Student: The target is a GNAT family acetyltransferase from Alphaproteobacteria.

Target sequence: MSPDTDIIAATVDDASAVVSLWKACGLVVDYNPPMADFLRAVEQPSSTVLLAYEGDELVGSVMVGDDGHRAWIYYLATDPAHQRSGIGQRLVAAAEAWAAARGARKIQLMIRPSNHPVKDFYLATGYSETPRLVMAKWLDKEMTNQQIKDRN

Starting binder: QEEREELFRQVEEQIEKVFPGSPQAETIVEVADVAFEKASEEEQERILRRLLKRLRARLAKRQQ

The predicted pose of the binder on its target:
Amino acid sequence: MSPDTDIIAATVDDASAVVSLWKACGLVVDYNPPMADFLRAVEQPSSTVLLAYEGDELVGSVMVGDDGHRAWIYYLATDPAHQRSGIGQRLVAAAEAWAAARGARKIQLMIRPSNHPVKDFYLATGYSETPRLVMAKWLDKEMTNQQIKDRN
Amino acid sequence: QEEREELFRQVEEQIEKVFPGSPQAETIVEVADVAFEKASEEEQERILRRLLKRLRARLAKRQQ
């Protein structure tokens, strides 16, 4: 139990610490540049990254944004050493409150079908599964070329 | 209460010096306001002192 956990908005100065946290949590993949993702989220008015601190230690983060229709969660990370301490739940609640204060009526995220622990976490916090086909297309020529190569 | 109000004013002042015209300035305040709705006086003061420390550190770095 940590009643001293503080949740604040990130700034560009938090980039290295947050990206390191994301790596430690297995959230970084080759085709998503984490530094660019972080900086865009923090520097745009419609999104942010929320940080959870215990003392001077960054113990969690969550990215939240509003695309004009729905709020979305990305990159929910809790320090592996602090899992099951309620930090993830507090971060999600903070993201919800921020989105609601900005007028969002619904907040969503995407979960790989096989990621049962993450699904159970969100079910326990009041989320419902709403099955959808997610269709995607790379707009980046470099990633489009990579996708063609990988198919072959 | 007056001490916390003064701390908040100092945070807002430092934000404008550090992040002039940036969405980050507005977001820092918005997130703090949301957090404070259910926070104790002790929690509010702790958060404000954290924000102030962070803003002052960035200002000092920019003046190097």

All structures and binding effects here are computed rather than measured.

Up, down, or flat: how does the binder mutant T27->I/V31->R/R50->K affect predicted binding?

Tutor: Down, sharply, with no reliable pose. In binder helix 2, T27 touches target T48, and V31 sits against target I8, A9, L50 and W98. Burying arginine in that greasy patch is plausibly costly, though the helix 3 swap may also disturb R50's salt bridge to target D6.

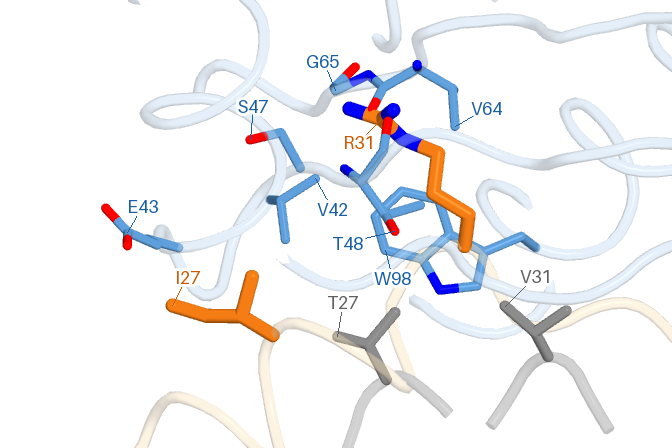
V31->R/T27->I overlaid on the starting pose near target T48 and W98, with old side chains gray, new ones orange and target residues blue. Dashes in these pictures mark polar contacts in a single prediction; a bond that most other predictions lack is treated as absent in the text.

Student: E30->G/V34->I: keep or toss?

Tutor: Toss; predicted binding worsens greatly. In the parent sequence, E30 hydrogen-bonds to target W98 and pairs with target R102, while V34 touches target A97. Glycine may loosen helix 2, but without a trustworthy pose the cause stays open.

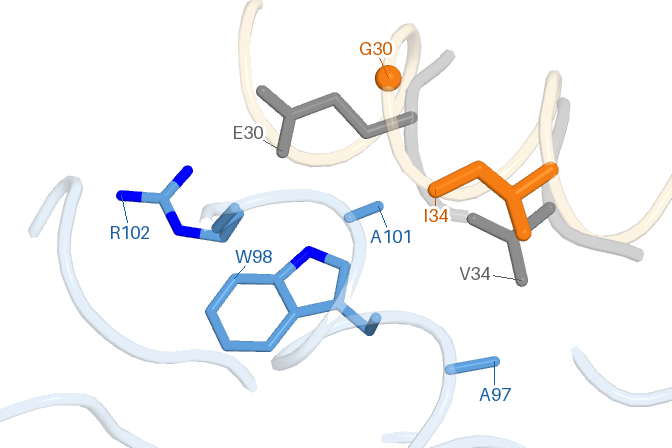
E30->G/V34->I overlaid on the parent pose near target A97, W98 and R102.

Student: What is the expected binding outcome of R46->Q/R50->E?

Tutor: Probably much diminished binding, with no settled pose. Both helix 3 arginines form salt bridges to target D6, and R46 also pairs with target D4. Replacing them with a neutral residue and an acid likely turns attraction into repulsion.

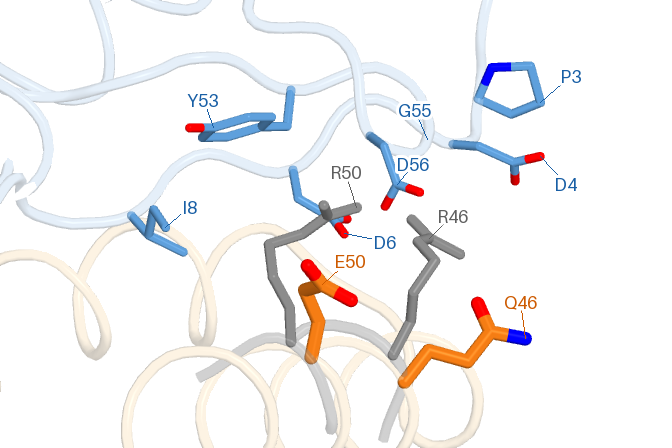
R46->Q/R50->E overlaid on the parent pose near target D4 and D6.

Student: Is T27->Q/V34->I predicted to strengthen or weaken binding?

Tutor: Predicted to strengthen it. Binder Q27 still touches target T48 and adds hydrogen bonds to the target's W98 and P45 backbone. Both Q27 and I34 now lean on that tryptophan, although binder E30 loses its hydrogen bond to it. Covering the ring more fully may help. This becomes the parent sequence.

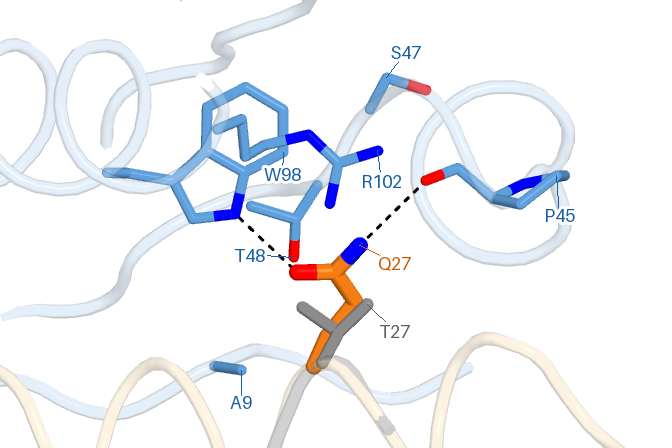
T27->Q with target P45, T48 and W98.

Student: Up, down, or flat for P23->Y/R54->T?

Tutor: Far down, in a prediction that cannot place the binder reliably. Its P23, early in helix 2, rests on target E43, Q44 and P45. Its R54 touches target I8, pairs with D14 and hydrogen-bonds to Y53, a span probably beyond threonine. Either swap could be responsible.

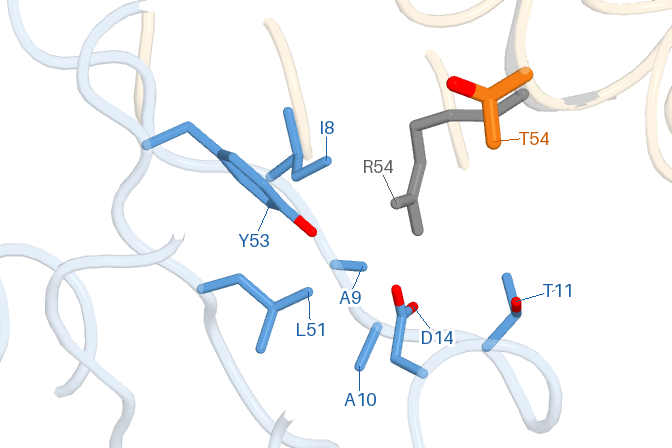
R54->T overlaid on the parent pose near target I8, D14 and Y53.

Student: Keep or toss F19->V/R50->S/L51->F?

Tutor: Toss; modelled binding falls steeply and the pose is uncertain. Binder loop residue F19 touches target T11, while binder R50 and L51 both meet target I8. Shrinking two side chains and enlarging the third may spoil that fit.

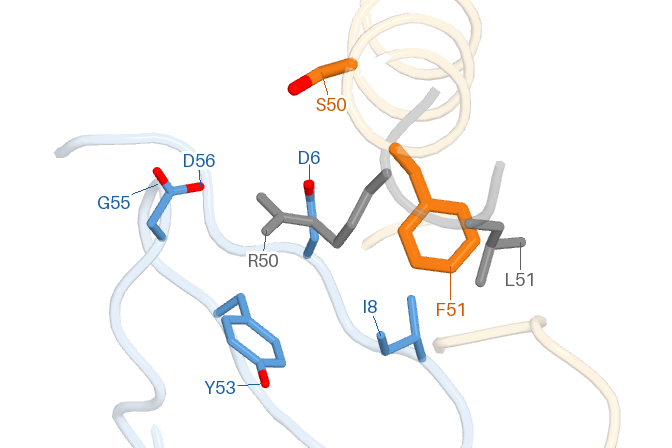
R50->S/L51->F overlaid on the parent pose near target D6, I8 and Y53.

Student: What should I expect from I47->D/K53->F?

Tutor: Probably far weaker binding, with no dependable pose. In helix 3, I47 lies against target D6, whereas K53 only grazes target D56. Placing one aspartate beside another is the likelier problem.

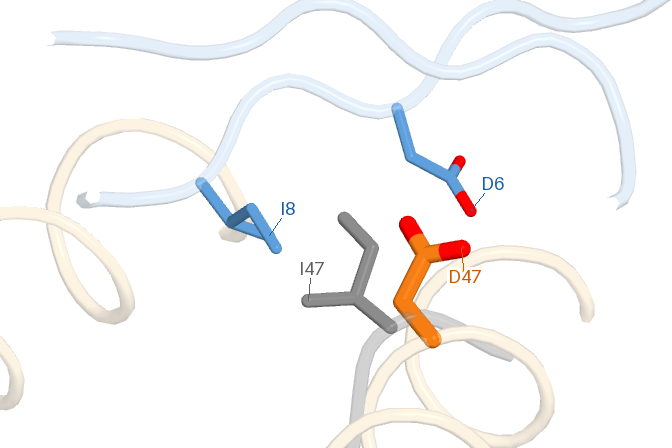
I47->D overlaid on the parent pose near target D6 and I8.

Student: Does Q24->L/Q27->A/V31->Q strengthen or weaken binding?

Tutor: It is predicted to weaken it greatly, leaving the placement unresolved. Leucine cannot make Q24's hydrogen bond to the target's V12 backbone, alanine cannot make those of binder Q27, and glutamine at 31 brings a polar group to a hydrophobic patch. All may contribute.

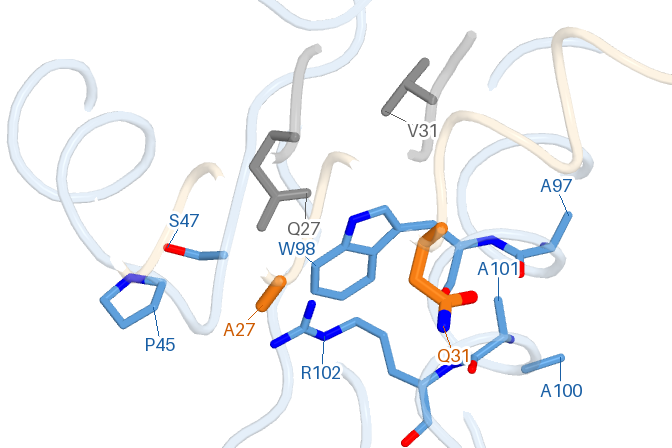
V31->Q/Q27->A overlaid on the parent pose near target P45 and W98.

Student: P23->K/Q27->E/I47->N: up, down, or flat?

Tutor: Well down in the prediction, with no convincing pose. The mutant replaces the proline resting on target E43 through P45 and the isoleucine against target D6. Also, unlike binder Q27, glutamate cannot donate a hydrogen bond to the target's P45 backbone, which may matter.

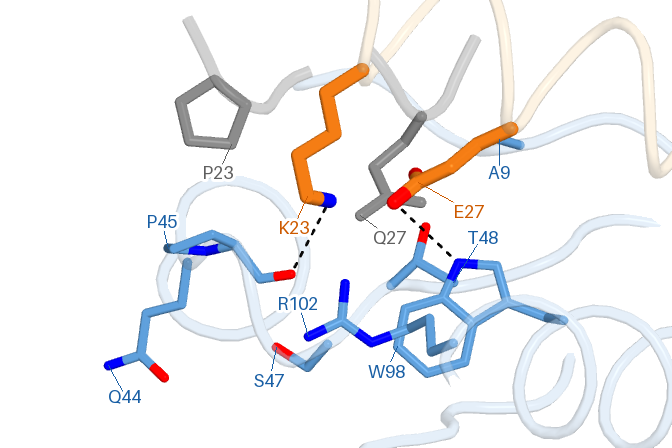
Q27->E/P23->K with target Q44, P45 and W98.

Student: P23->T/E30->L/R54->Q: keep or toss?

Tutor: Toss; predicted binding is much worse. The swaps remove the binder's proline and its salt bridges to target R102 and D14. With no reliable pose, their effects cannot be separated.

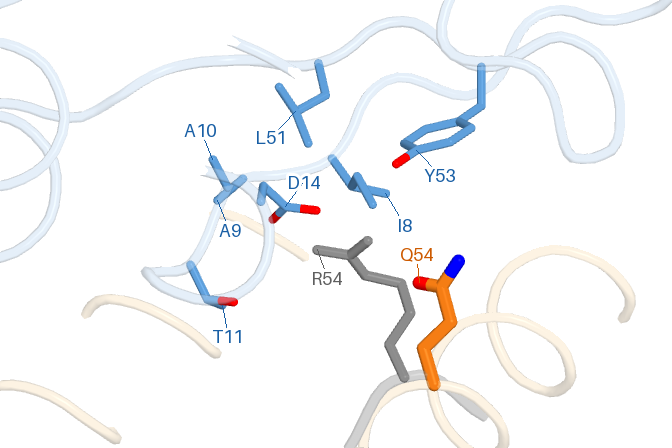
R54->Q overlaid on the parent pose near target I8, D14 and Y53.

Student: What is the expected outcome of V31->L/A35->Y?

Tutor: Probably greatly diminished binding, without a clear pose. Binder V31 nestles against target I8, A9 and L50, while A35, a helical turn along, just brushes target I7. Enlarging both may crowd helix 2 off that surface.

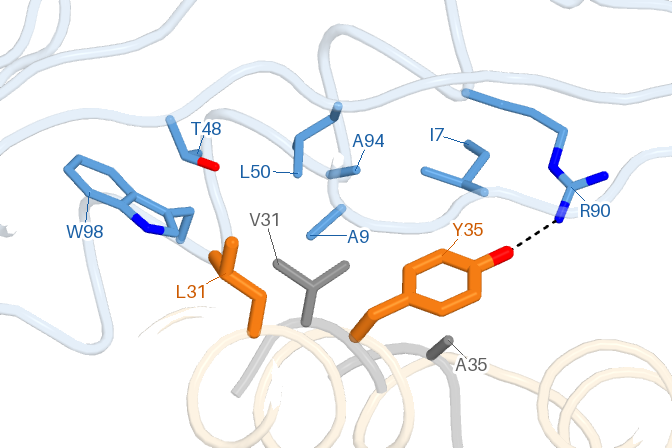
V31->L/A35->Y with target I7, L50 and W98.

Student: Is Q27->A/V31->M predicted to strengthen or weaken binding?

Tutor: Predicted to weaken it. Binder A27 loses the hydrogen bonds to target P45 and W98 and hardly reaches the surface. Binder M31 retains target I8 and L50 but trades A9 for I7 and A94. Lost bonds, altered packing or both could explain it.

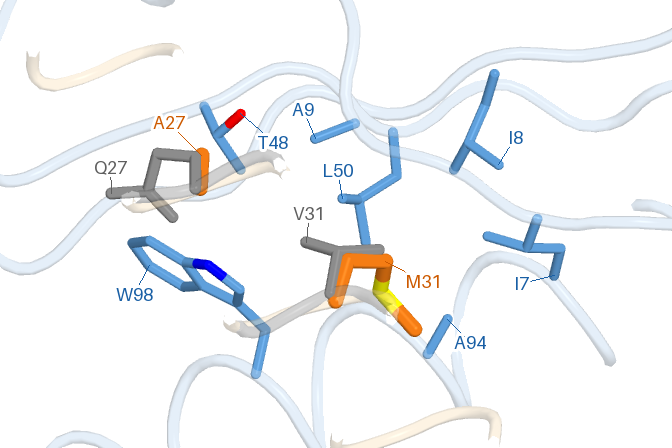
Q27->A/V31->M with target I7, L50, A94 and W98.

Student: Up, down, or flat for A25->G/E30->L?

Tutor: Up, by the prediction. Binder position 30 gives up its salt bridge to target R102, and the leucine settles against target W98. Nonpolar contact with that ring may be worth more than the ion pair. Position 25 has no persistent contact before or after, though glycine could act indirectly. Both swaps join the parent sequence.

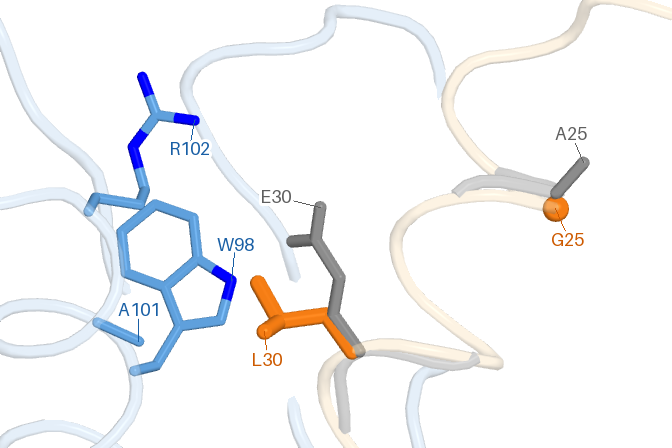
A25->G/E30->L with target W98, A101 and R102.

Student: Keep or toss I28->L/V31->I?

Tutor: Toss; computed binding worsens. Binder L28 keeps target T11 and adds A9, while binder I31 adds target I7 and W98. Those gains don't explain the decline; perhaps this face of helix 2 fits the original shapes better.

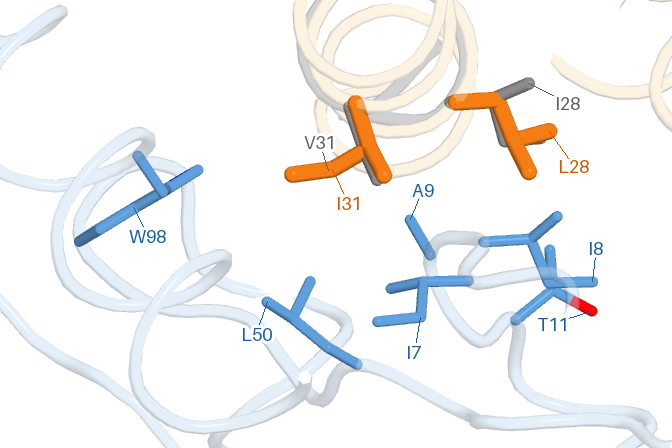
I28->L/V31->I with target I7, A9, T11 and W98.

Student: What is expected of Q24->N/Q27->E?

Tutor: Probably much poorer binding, with the pose in doubt. Asparagine may fall short of the target's V12 backbone, which binder Q24 reaches, and glutamate puts a charge where a neutral amide meets target W98.

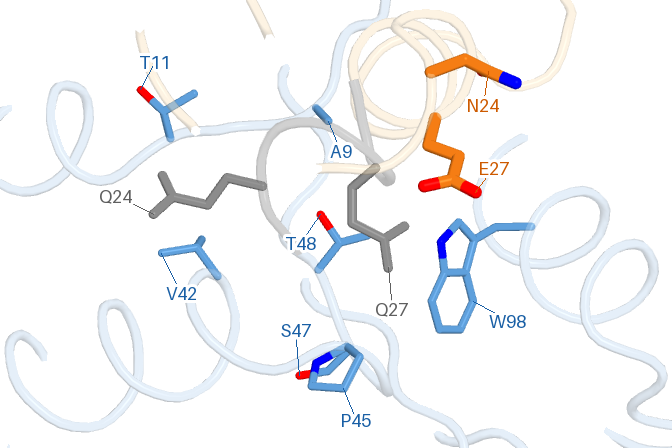
Q24->N/Q27->E overlaid on the parent pose near target T11, P45 and W98.

Student: Does Q27->N/R50->M strengthen or weaken binding?

Tutor: Neither; predicted binding stays about the same. Binder N27 keeps only the hydrogen bond to target W98. Binder M50 still lies against target D6, I8 and Y53, but loses the D6 salt bridge and G55 backbone bond. Elsewhere the binder gains contact with target V42, A101 and I7 and loses E43, so the changes may offset one another. The parent sequence stays.

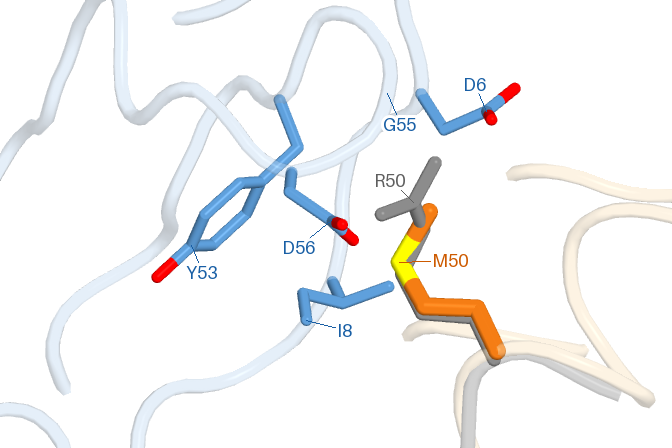
R50->M with target D6, I8, Y53 and G55.

Student: Up, down, or flat for Q1->S/Q27->N/R58->A?

Tutor: Up, as modelled. Binder N27 again hydrogen-bonds to target W98 while releasing P45 and T48, and binder P23 leaves target E43. In helix 3, A58 loses the salt bridge to target D13, but binder R62 takes it over. Position 1 makes no lasting contact either way. The contacts don't clearly explain the gain, and all three swaps carry forward.

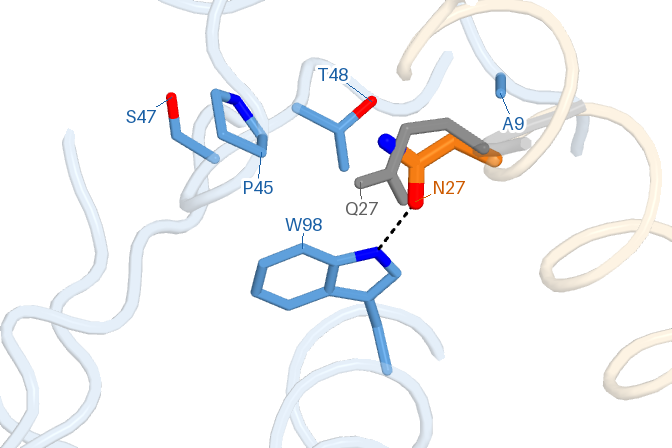
Q27->N with target P45, T48 and W98.

Student: Which design is best overall?

Tutor: That mutant, with a confidently modelled interface and far better predicted binding than the start. It carries Q1->S/A25->G/T27->N/E30->L/V34->I/R58->A.

Its sequence: SEEREELFRQVEEQIEKVFPGSPQGENIVLVADIAFEKASEEEQERILRRLLKRLRAALAKRQQ

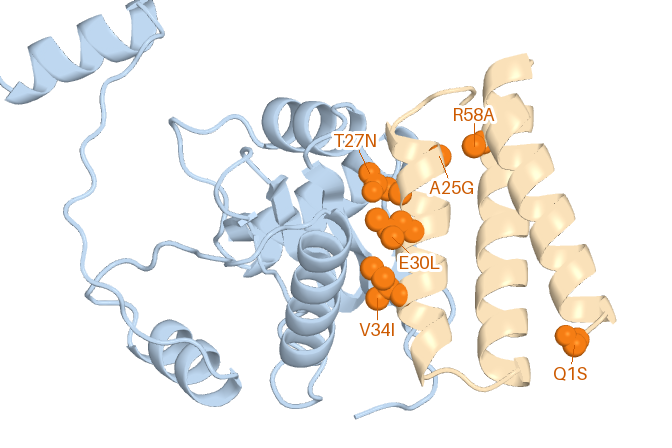
The final complex, with the target pale blue, the binder pale orange and side chains that differ from the start as orange spheres.

Student: What does this target want from a binder?

Tutor: In binder helix 2, the predictions favor a neutral amide at 27 to hydrogen-bond with target W98, and leucine at 30 and isoleucine at 34 beside that ring. They favor compact valine at 31 against target I8, A9 and L50; every mutant with something larger there fares worse. Binder F19, Q24 and I28 cover target T11, and binder P23 rests on target Q44 and P45.

In helix 3, they favor arginines at 46, 54 and 62 facing target D4, D6, D14 and D13, alongside hydrophobic binder I47 and L51. Position 50 seems to suit a long side chain lying against target I8 and Y53, with methionine tolerated alongside binder N27.

They argue against acids at binder 27, 47 or 50, bulk or polarity at 31, and shorter side chains at 24 or 54. Since every swap comes with others, each of these preferences remains an inference.